# Mutating a nanobody against a RelE/ParE family toxin

The target was a type II toxin-antitoxin system RelE/ParE family toxin from Sphingomonas.

Target sequence: MAEYRLTPRAQRDLDGVFDYTVARWGVAQAMRYTDFIEAACADAAEAPQQAQGCANIRPGYRRRSVEQHVVYFRPTSYGIAVIRILHQRMDATRHL

Starting nanobody, numbered sequentially along the chain: QVQLQESGGGLVQAGGSLRLSCAASGTIFRIISMGWYRQAPGKEREFVATIYRSGYTVYADSVKGRFTISRDNAKNTVYLQMNSLKPEDTAVYYCAVKNRDPRRYGGTEEYWGQGTQVTVSS

Predicted structure:
Amino acid sequence: MAEYRLTPRAQRDLDGVFDYTVARWGVAQAMRYTDFIEAACADAAEAPQQAQGCANIRPGYRRRSVEQHVVYFRPTSYGIAVIRILHQRMDATRHL
Amino acid sequence: QVQLQESGGGLVQAGGSLRLSCAASGTIFRIISMGWYRQAPGKEREFVATIYRSGYTVYADSVKGRFTISRDNAKNTVYLQMNSLKPEDTAVYYCAVKNRDPRRYGGTEEYWGQGTQVTVSS
């Protein structure tokens, strides 16, 4: 079964999403939203090459939109490495 | 499989303190939350406190200001510092952990300890 693994920076991104969501909509919603992001990561790991490429930002990176965020990842032998989880309005060239 | 081991329970006088620990071991991938629940005889299990991976904490109203939850990510251990204990805090305290398996779709796996008795005498 393919795996997704979060880099330390991606883990901090996800923790930030959690905290932001808690502040606005409470802990129950923060758990649901971050679970949804992680489910998208697991789905991407099963077929990494089906995700949109990011050649203009980083060669070899791919992206998957989920709700208000975009998961940036690199395909690996075990599945994917999640590099960043950024809000859809953030400029990826400034944050990758 | 995640195994949970609580410790630190016992008998204490009202106004006293205890510190509970819960260590997680076994097949651990990423623990996203760790928490404590309690159950007094003849009552339903009730929420006490949870700490999330980000450090965000949630407390039941009945323990706010008296209990402090913390975690040591390196040891996969959660602590509950219980101060100003009251007889109504007497219960079996259970550790609960949510573990995220990066090989599975959907939510998280939840694990429970076997409990540790806290008795607060008046």
């Amino acid at each position: 079964m393919a795996e997704y693994r979060l880099t330390p920076r991606a883990q901090r991104d996800l923790d930030g999403v959690f905290d932001y969501t808690v502040a606005r909509w409470g802990v129950a919603q923060a758990m649901r939203y971050t679970d949804f992001i992680e489910a998208a990561c697991a789905d991407a790991a099963e077929a990494p090459q089906q995700a949109q490429g990011c050649a203009n930002i980083r060669p070899g990176y791919r992206r998957r939109s989920v709700e208000q965020h975009v998961v940036y990842f690199r395909p690996t032998s075990y599945g994917i490495a999640v590099i960043r989880i950024l809000h859809q309005r953030m400029d990826a060239t400034r944050h990758l | 499989q995640v195994q949970l081991q609580e410790s630190g329970g016992g008998l204490v006088q009202a106004g006293g303190s205890l510190r509970l620990s819960c260590a997680a071991s076994g097949t651990i991938f990423r623990i996203i939350s760790m928490g404590w629940y309690r159950q007094a005889p003849g009552k339903e299990r009730e929420f006490v406190a949870t700490i999330y991976r980000s450090g965000y904490t949630v407390y039941a109203d009945s323990v706010k200001g008296r209990f402090t939850i913390s975690r040591d990510n390196a040891k996969n251990t959660v602590y509950l510092q219980m101060n100003s204990l009251k007889p109504e805090d007497t219960a079996v305290y259970y550790c609960a952990v949510k573990n995220r398996d990066p090989r599975r779709y959907g939510g998280t796996e939840e694990y429970w300890g076997q409990g540790t008795q806290v008795t607060v005498s008046s």

Every structure and outcome described here was computed, not measured in an experiment.

## 1. I32V/G107D

Binder I32, in CDR1, grazed target M31 and D35, while G107, in CDR3, had no stable contact. Judged against the starting baseline, I32V/G107D greatly diminished predicted binding and was dropped. The mutant could not be placed reliably on the target. An aspartate may have been repelled by this acidic surface, or the loop may have needed glycine's flexibility.

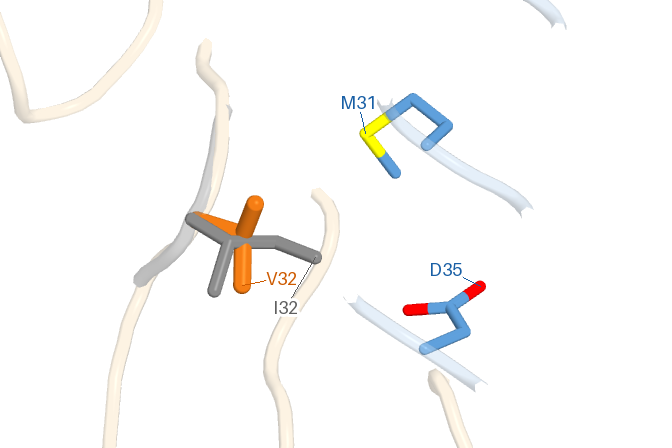
I32V overlaid on the baseline pose, with the old side chain gray, the new one orange, and target M31 and D35 blue. In every panel, a dashed line is a polar contact in that particular model; the text follows the consensus of the predictions, so the two can differ.

## 2. Y52D/R100K

Y52, in CDR2, lay against target F18, V27 and M31. R100, in CDR3, hydrogen-bonded to target Y4 and formed a salt bridge with E38. Bearing Y52D/R100K, the binder was predicted to bind far less strongly, so the baseline stood. No dependable pose emerged, plausibly because a charge is costly to bury in a hydrophobic patch.

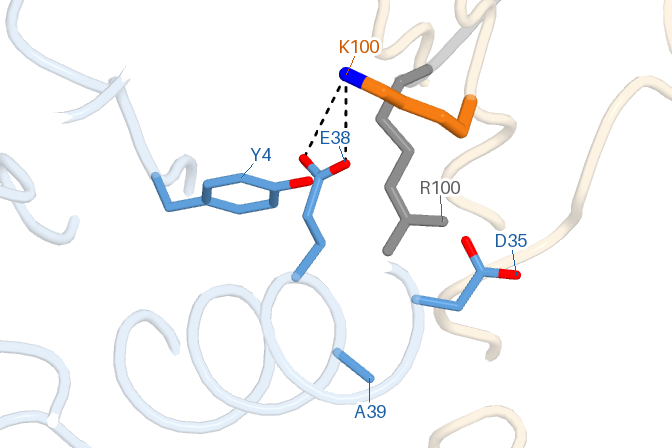
R100K with target Y4, D35, E38 and A39.

## 3. Y52W/R104H

Y52 covered the target's hydrophobic patch, and CDR3's R104 brushed target M1 and A42. Predicted affinity for Y52W/R104H fell sharply, and the pair was discarded. Its contacts were uncertain. Tryptophan is aromatic but may have been too bulky, although losing the arginine's charge could also have mattered.

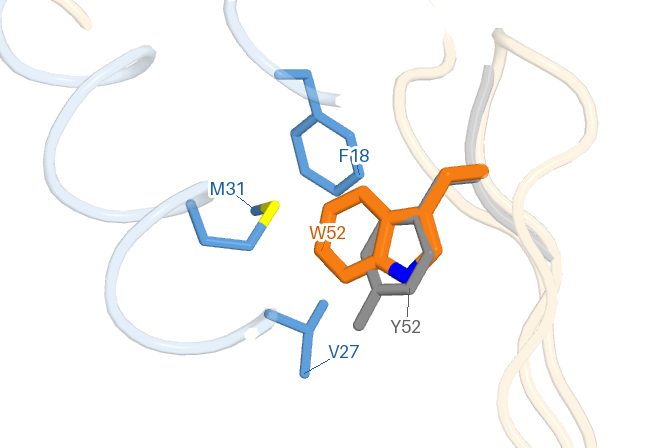
Y52W overlaid on the baseline pose, with target F18, V27 and M31.

## 4. I32N/Y52L

Binder I32 and Y52 both bordered target M31, the tyrosine more firmly. Relative to the baseline, I32N/Y52L gave much weaker predicted binding and was set aside. No trustworthy complex was obtained. Leucine lacks tyrosine's flat ring and asparagine is polar, so either could have spoiled the packing around that methionine.

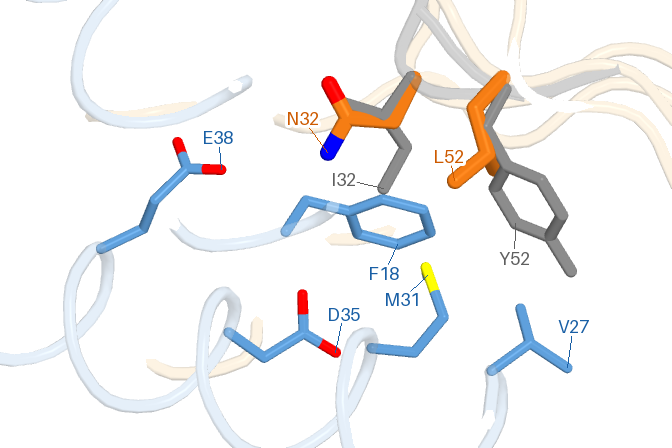
Y52L/I32N overlaid on the baseline pose, with target F18, V27, M31, D35 and E38.

## 5. R53K/P102E

R53, in CDR2, hydrogen-bonded to target Q11. P102, in CDR3, rested on the target's strand residue Y4, their backbones hydrogen-bonded. With R53K/P102E, the binder was expected to bind far more weakly, and neither mutation was kept. The pose was unresolved, but glutamate may have repelled target E3, and lysine may have been a poorer partner for Q11.

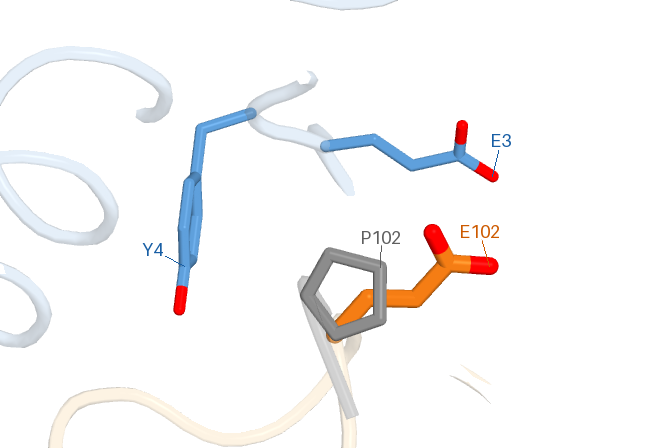
P102E beside target E3 and Y4.

## 6. R103F/G107Y

In CDR3, R103 leaned on target M1 and E3, while G107 had no regular partner. Computed affinity for R103F/G107Y dropped steeply, leaving the baseline in place. No clear binding mode appeared. Removing a positive charge near target E3 and crowding a glycine site were both possible causes.

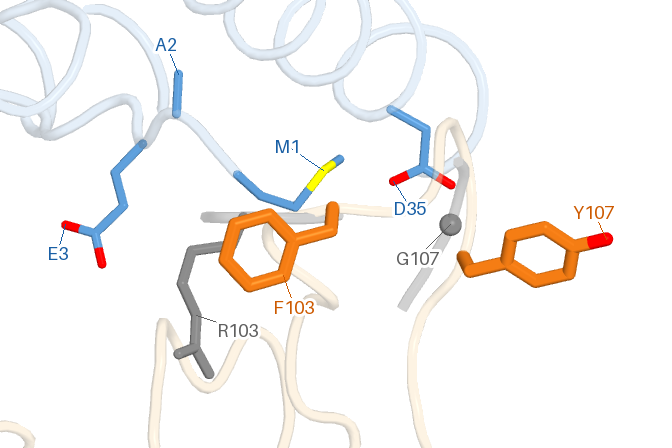
R103F/G107Y with target M1, A2, E3 and D35.

## 7. Y52M/R100Y

Y52 sat on the target's hydrophobic patch, and R100 paired with target E38. Against the baseline, Y52M/R100Y severely reduced modelled binding and was dropped. Its placement was unreliable. Tyrosine cannot form arginine's salt bridge, and flexible methionine may have been a poor substitute for a rigid ring.

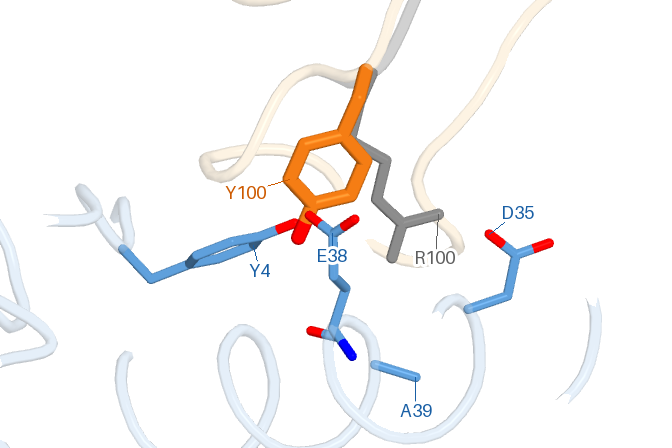
R100Y overlaid on the baseline pose, with target Y4, D35, E38 and A39.

## 8. R53N/R100T

R53 engaged target Q11, and R100 linked target Y4 and E38. Carrying R53N/R100T, the binder was predicted to bind much less tightly, so both arginines stayed. No convincing pose was found. Short, neutral side chains probably lacked the reach and charge suited to these acidic helices.

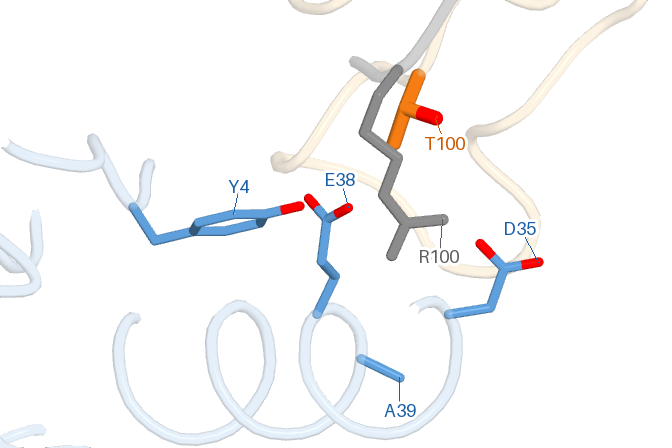
R100T overlaid on the baseline pose, with target Y4, D35, E38 and A39.

## 9. R53L/Y56Q

In CDR2, R53 bonded to target Q11, and Y56 covered target F18, V22 and V27. Predicted affinity for R53L/Y56Q went far down, and the baseline held. Although the contacts were unresolved, both swaps looked mismatched: leucine's side chain cannot hydrogen-bond, and glutamine offers little nonpolar surface.

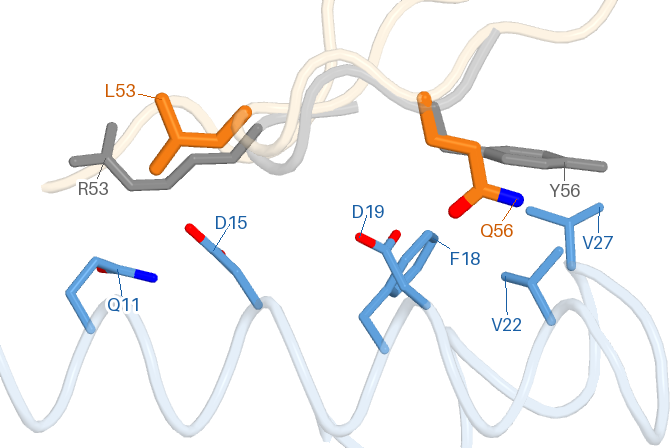
Y56Q/R53L overlaid on the baseline pose, with target Q11, D15, F18, D19, V22 and V27.

## 10. T57I/Y105P

CDR2's T57 made no lasting contact, whereas CDR3's Y105 lay along target helix residues A42, D43 and E46. Compared with the baseline, T57I/Y105P greatly weakened predicted binding and was discarded. The mutant had no well-defined pose. Proline was the likelier cause, since it removes the aromatic ring and constrains the backbone.

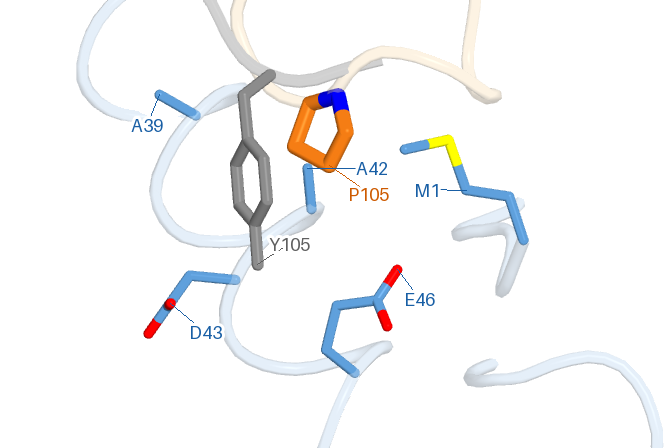
Y105P overlaid on the baseline pose, with target M1, A39, A42, D43 and E46.

## 11. S54H/Y56L

In CDR2, S54 fitted against target D15 and hydrogen-bonded to D19, while Y56 touched target F18, V22 and V27. Bearing S54H/Y56L, the binder was modelled as binding far less strongly, and the baseline remained. Its position was uncertain. Histidine may have crowded the helix, or leucine covered too little of the patch.

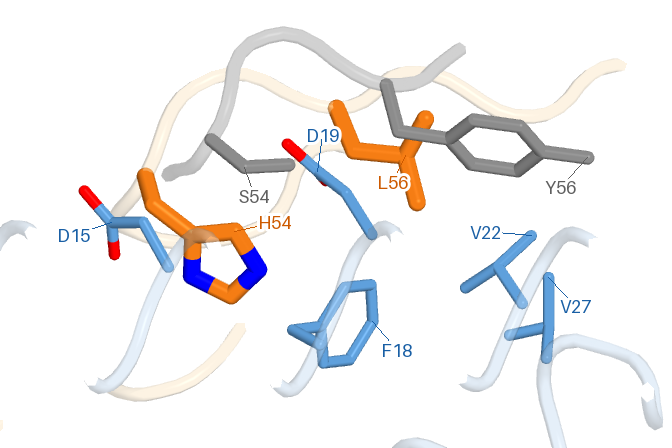
S54H/Y56L with target D15, F18, D19, V22 and V27.

## 12. P102S/R103P

P102 paired with the backbone of target Y4, and R103 touched target M1 and E3. Predicted affinity for P102S/R103P stayed about the same, and the mutant was not adopted.

S102 had no persistent contact, while P103 rested on target E3. Binder R100 lost its bond to target Y4, and Y105 left target D43. New packing of binder F29 on target Y4 and R104 on target M1 may have compensated, suggesting that this stretch of CDR3 was adaptable.

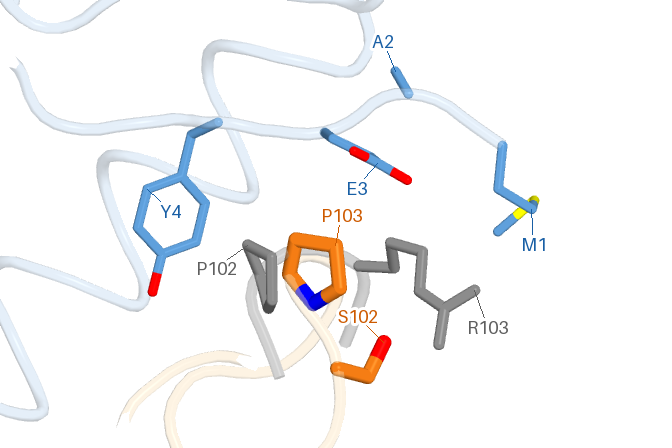
R103P/P102S with target M1, A2, E3 and Y4.

## 13. R30Y/R103Y

R30, in CDR1, hydrogen-bonded to target Q11 and formed a salt bridge with E38. R103 met target M1 and E3. Judged against the baseline, R30Y/R103Y strongly diminished computed binding and was dropped. No reliable pose resulted, perhaps because each mutation removed a positive charge beside a target glutamate.

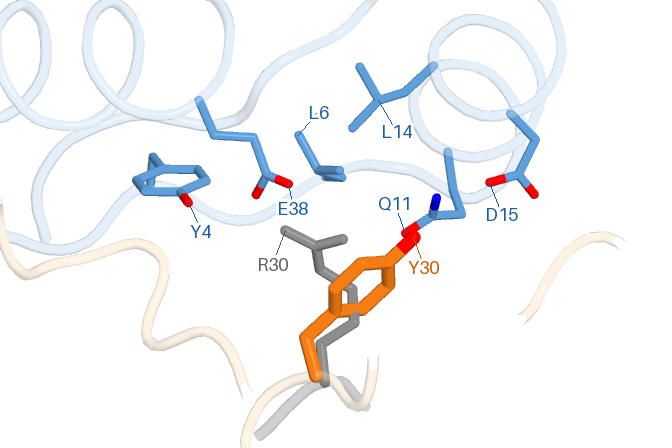
R30Y overlaid on the baseline pose, with target Y4, L6, Q11, L14, D15 and E38.

## 14. V58E/P102R

V58, in CDR2, only skimmed target V27, and P102 sat on target Y4. With V58E/P102R, the binder was predicted to bind more strongly and became the baseline.

E58 pressed against target V27, while R102 contacted target M1 and formed a salt bridge with E3. Binder F29 and R30 gained packing on target Y4, and S54 on target F18, although R100 lost its bond to target Y4 and R103 left target E3. Charge pairing would fit both this gain and the loss with P102E, but neither mutation was tested alone.

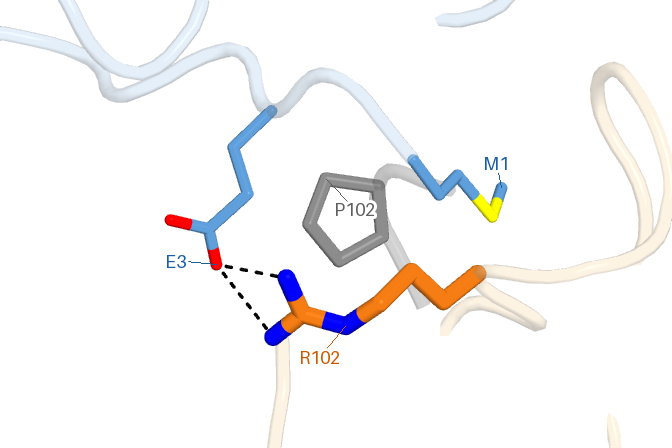
P102R with target M1 and E3, the old binder overlaid on the new pose.

## 15. F29M/T57I

F29, in CDR1, now touched target Y4, while T57 had no stable partner. Predicted affinity for F29M/T57I went up, and both mutations joined the baseline.

Neither new side chain contacted the target consistently, so direct contacts did not explain the gain. Binder R102 settled on target Y4, despite nearing the like charge of target R5, and R103 regained target E3. Removing the phenyl ring may have made room for CDR3.

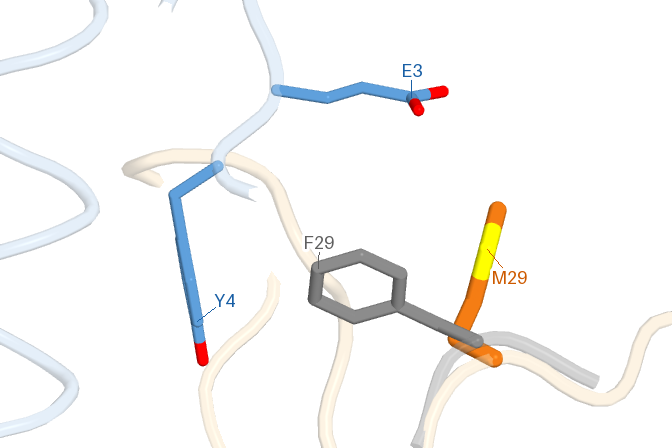
F29M near target E3 and Y4.

## 16. S54M/T108E

S54 nestled against target D15 and F18 and bonded to D19, while CDR3's T108 grazed target D35. Against the new baseline, S54M/T108E gave far poorer predicted binding and was discarded. The complex was poorly defined. Methionine, like histidine earlier, may have been too large, and glutamate may have repelled target D35.

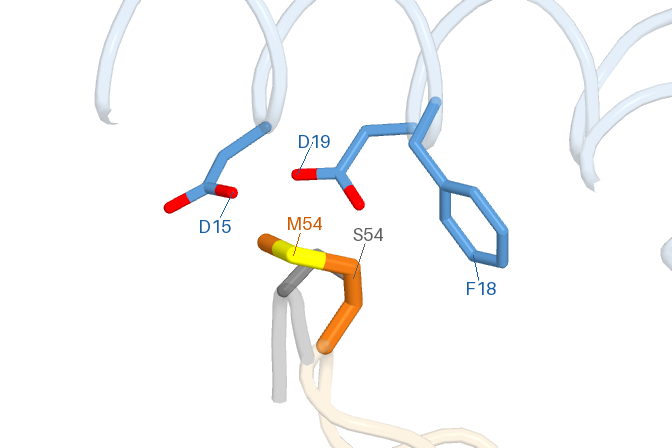
S54M with target D15, F18 and D19.

## 17. R53S/I57T

R53 lay against target Q11 and bonded to it, while I57 had no consistent contact. Bearing R53S/I57T, the binder was expected to bind less strongly, so the baseline stood.

S53 hydrogen-bonded to target D15 instead. Binder R30 lost its packing on target Y4 and L6, and S54 left target F18. The long arginine may have helped seat its neighbours, although reverting position 57 could also have contributed.

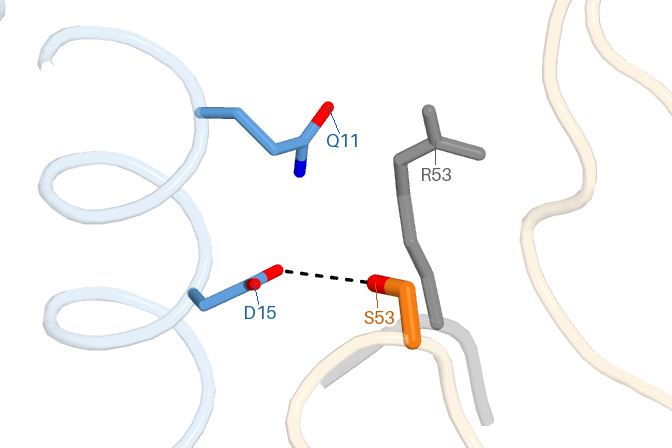
R53S with target Q11 and D15.

## 18. R30K/S54A

R30 reached target Y4, L6, Q11 and E38, and S54 met target D15, F18 and D19. Modelled affinity for R30K/S54A went down, and the pair was not kept.

K30 held no steady contact, whereas A54 touched target D15 and D19, with a backbone hydrogen bond to the latter. The pose shifted: binder Y52 traded target F18 and M31 for V22, I32 met target F18, and R53 moved its packing from target Q11 to D15. Lysine kept the charge, so arginine's broad, hydrogen-bonding tip probably mattered too.

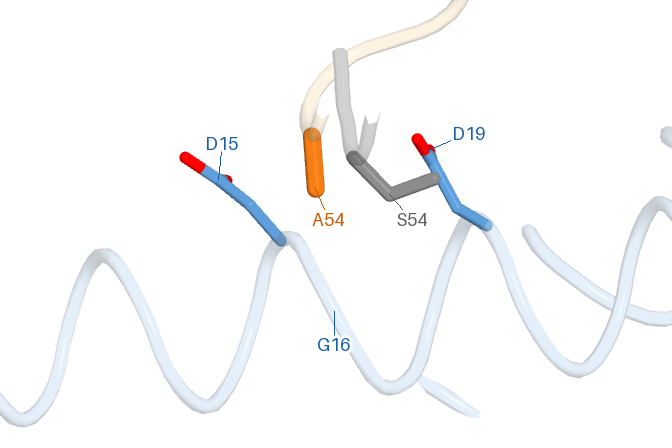
S54A with target D15, G16 and D19, the old binder overlaid on the new pose.

## 19. I32S/S54T

I32 rested on target M31, and S54 lay among target D15, F18 and D19. Relative to the baseline, I32S/S54T diminished predicted binding and was dropped.

S32 scarcely reached target M31. T54 preserved serine's contacts and R53 gained a salt bridge with target D15, but R30 lost its packing on target Y4 and L6. The lost packing apparently outweighed the new charge pair.

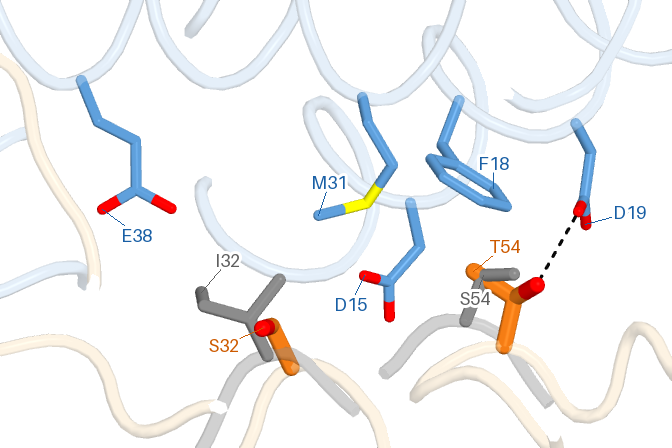
S54T/I32S with target D15, F18, D19, M31 and E38.

## What the predictions favored

The best design was mutant 15, carrying F29M/T57I/V58E/P102R. It had a confidently modelled interface and far better predicted binding than the start.

Final sequence: QVQLQESGGGLVQAGGSLRLSCAASGTIMRIISMGWYRQAPGKEREFVATIYRSGYIEYADSVKGRFTISRDNAKNTVYLQMNSLKPEDTAVYYCAVKNRDRRRYGGTEEYWGQGTQVTVSS

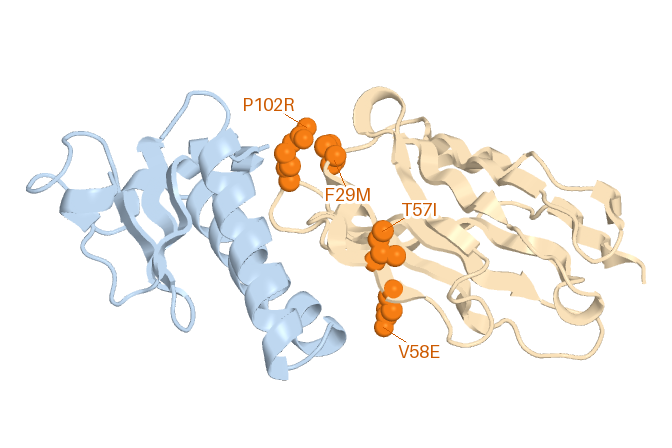
The final complex, with the target pale blue, the binder pale orange, and side chains changed from the start as orange spheres.

Because mutations came in pairs, preferences at single positions remained inferences. The predictions favored binder arginines facing the target's acidic and polar residues: R30 at Q11 and E38, R53 at Q11, R100 at D35 and E38, R102 and R103 at E3, and R104 at D43. In the final model, binder R100 and the backbone of R102 also hydrogen-bonded to target Y4.

On the target's hydrophobic patch of F18, V22, V27 and M31, they favored binder tyrosines at 52 and 56, supported by nonpolar I32. Position 54 suited a small serine bonding to target D19. The predictions argued against replacing those tyrosines, adding bulk at 54 or 107, putting proline at 105, removing arginine at 30, 53 or 100, and bringing acidic CDR3 residues toward the target's own negative charges.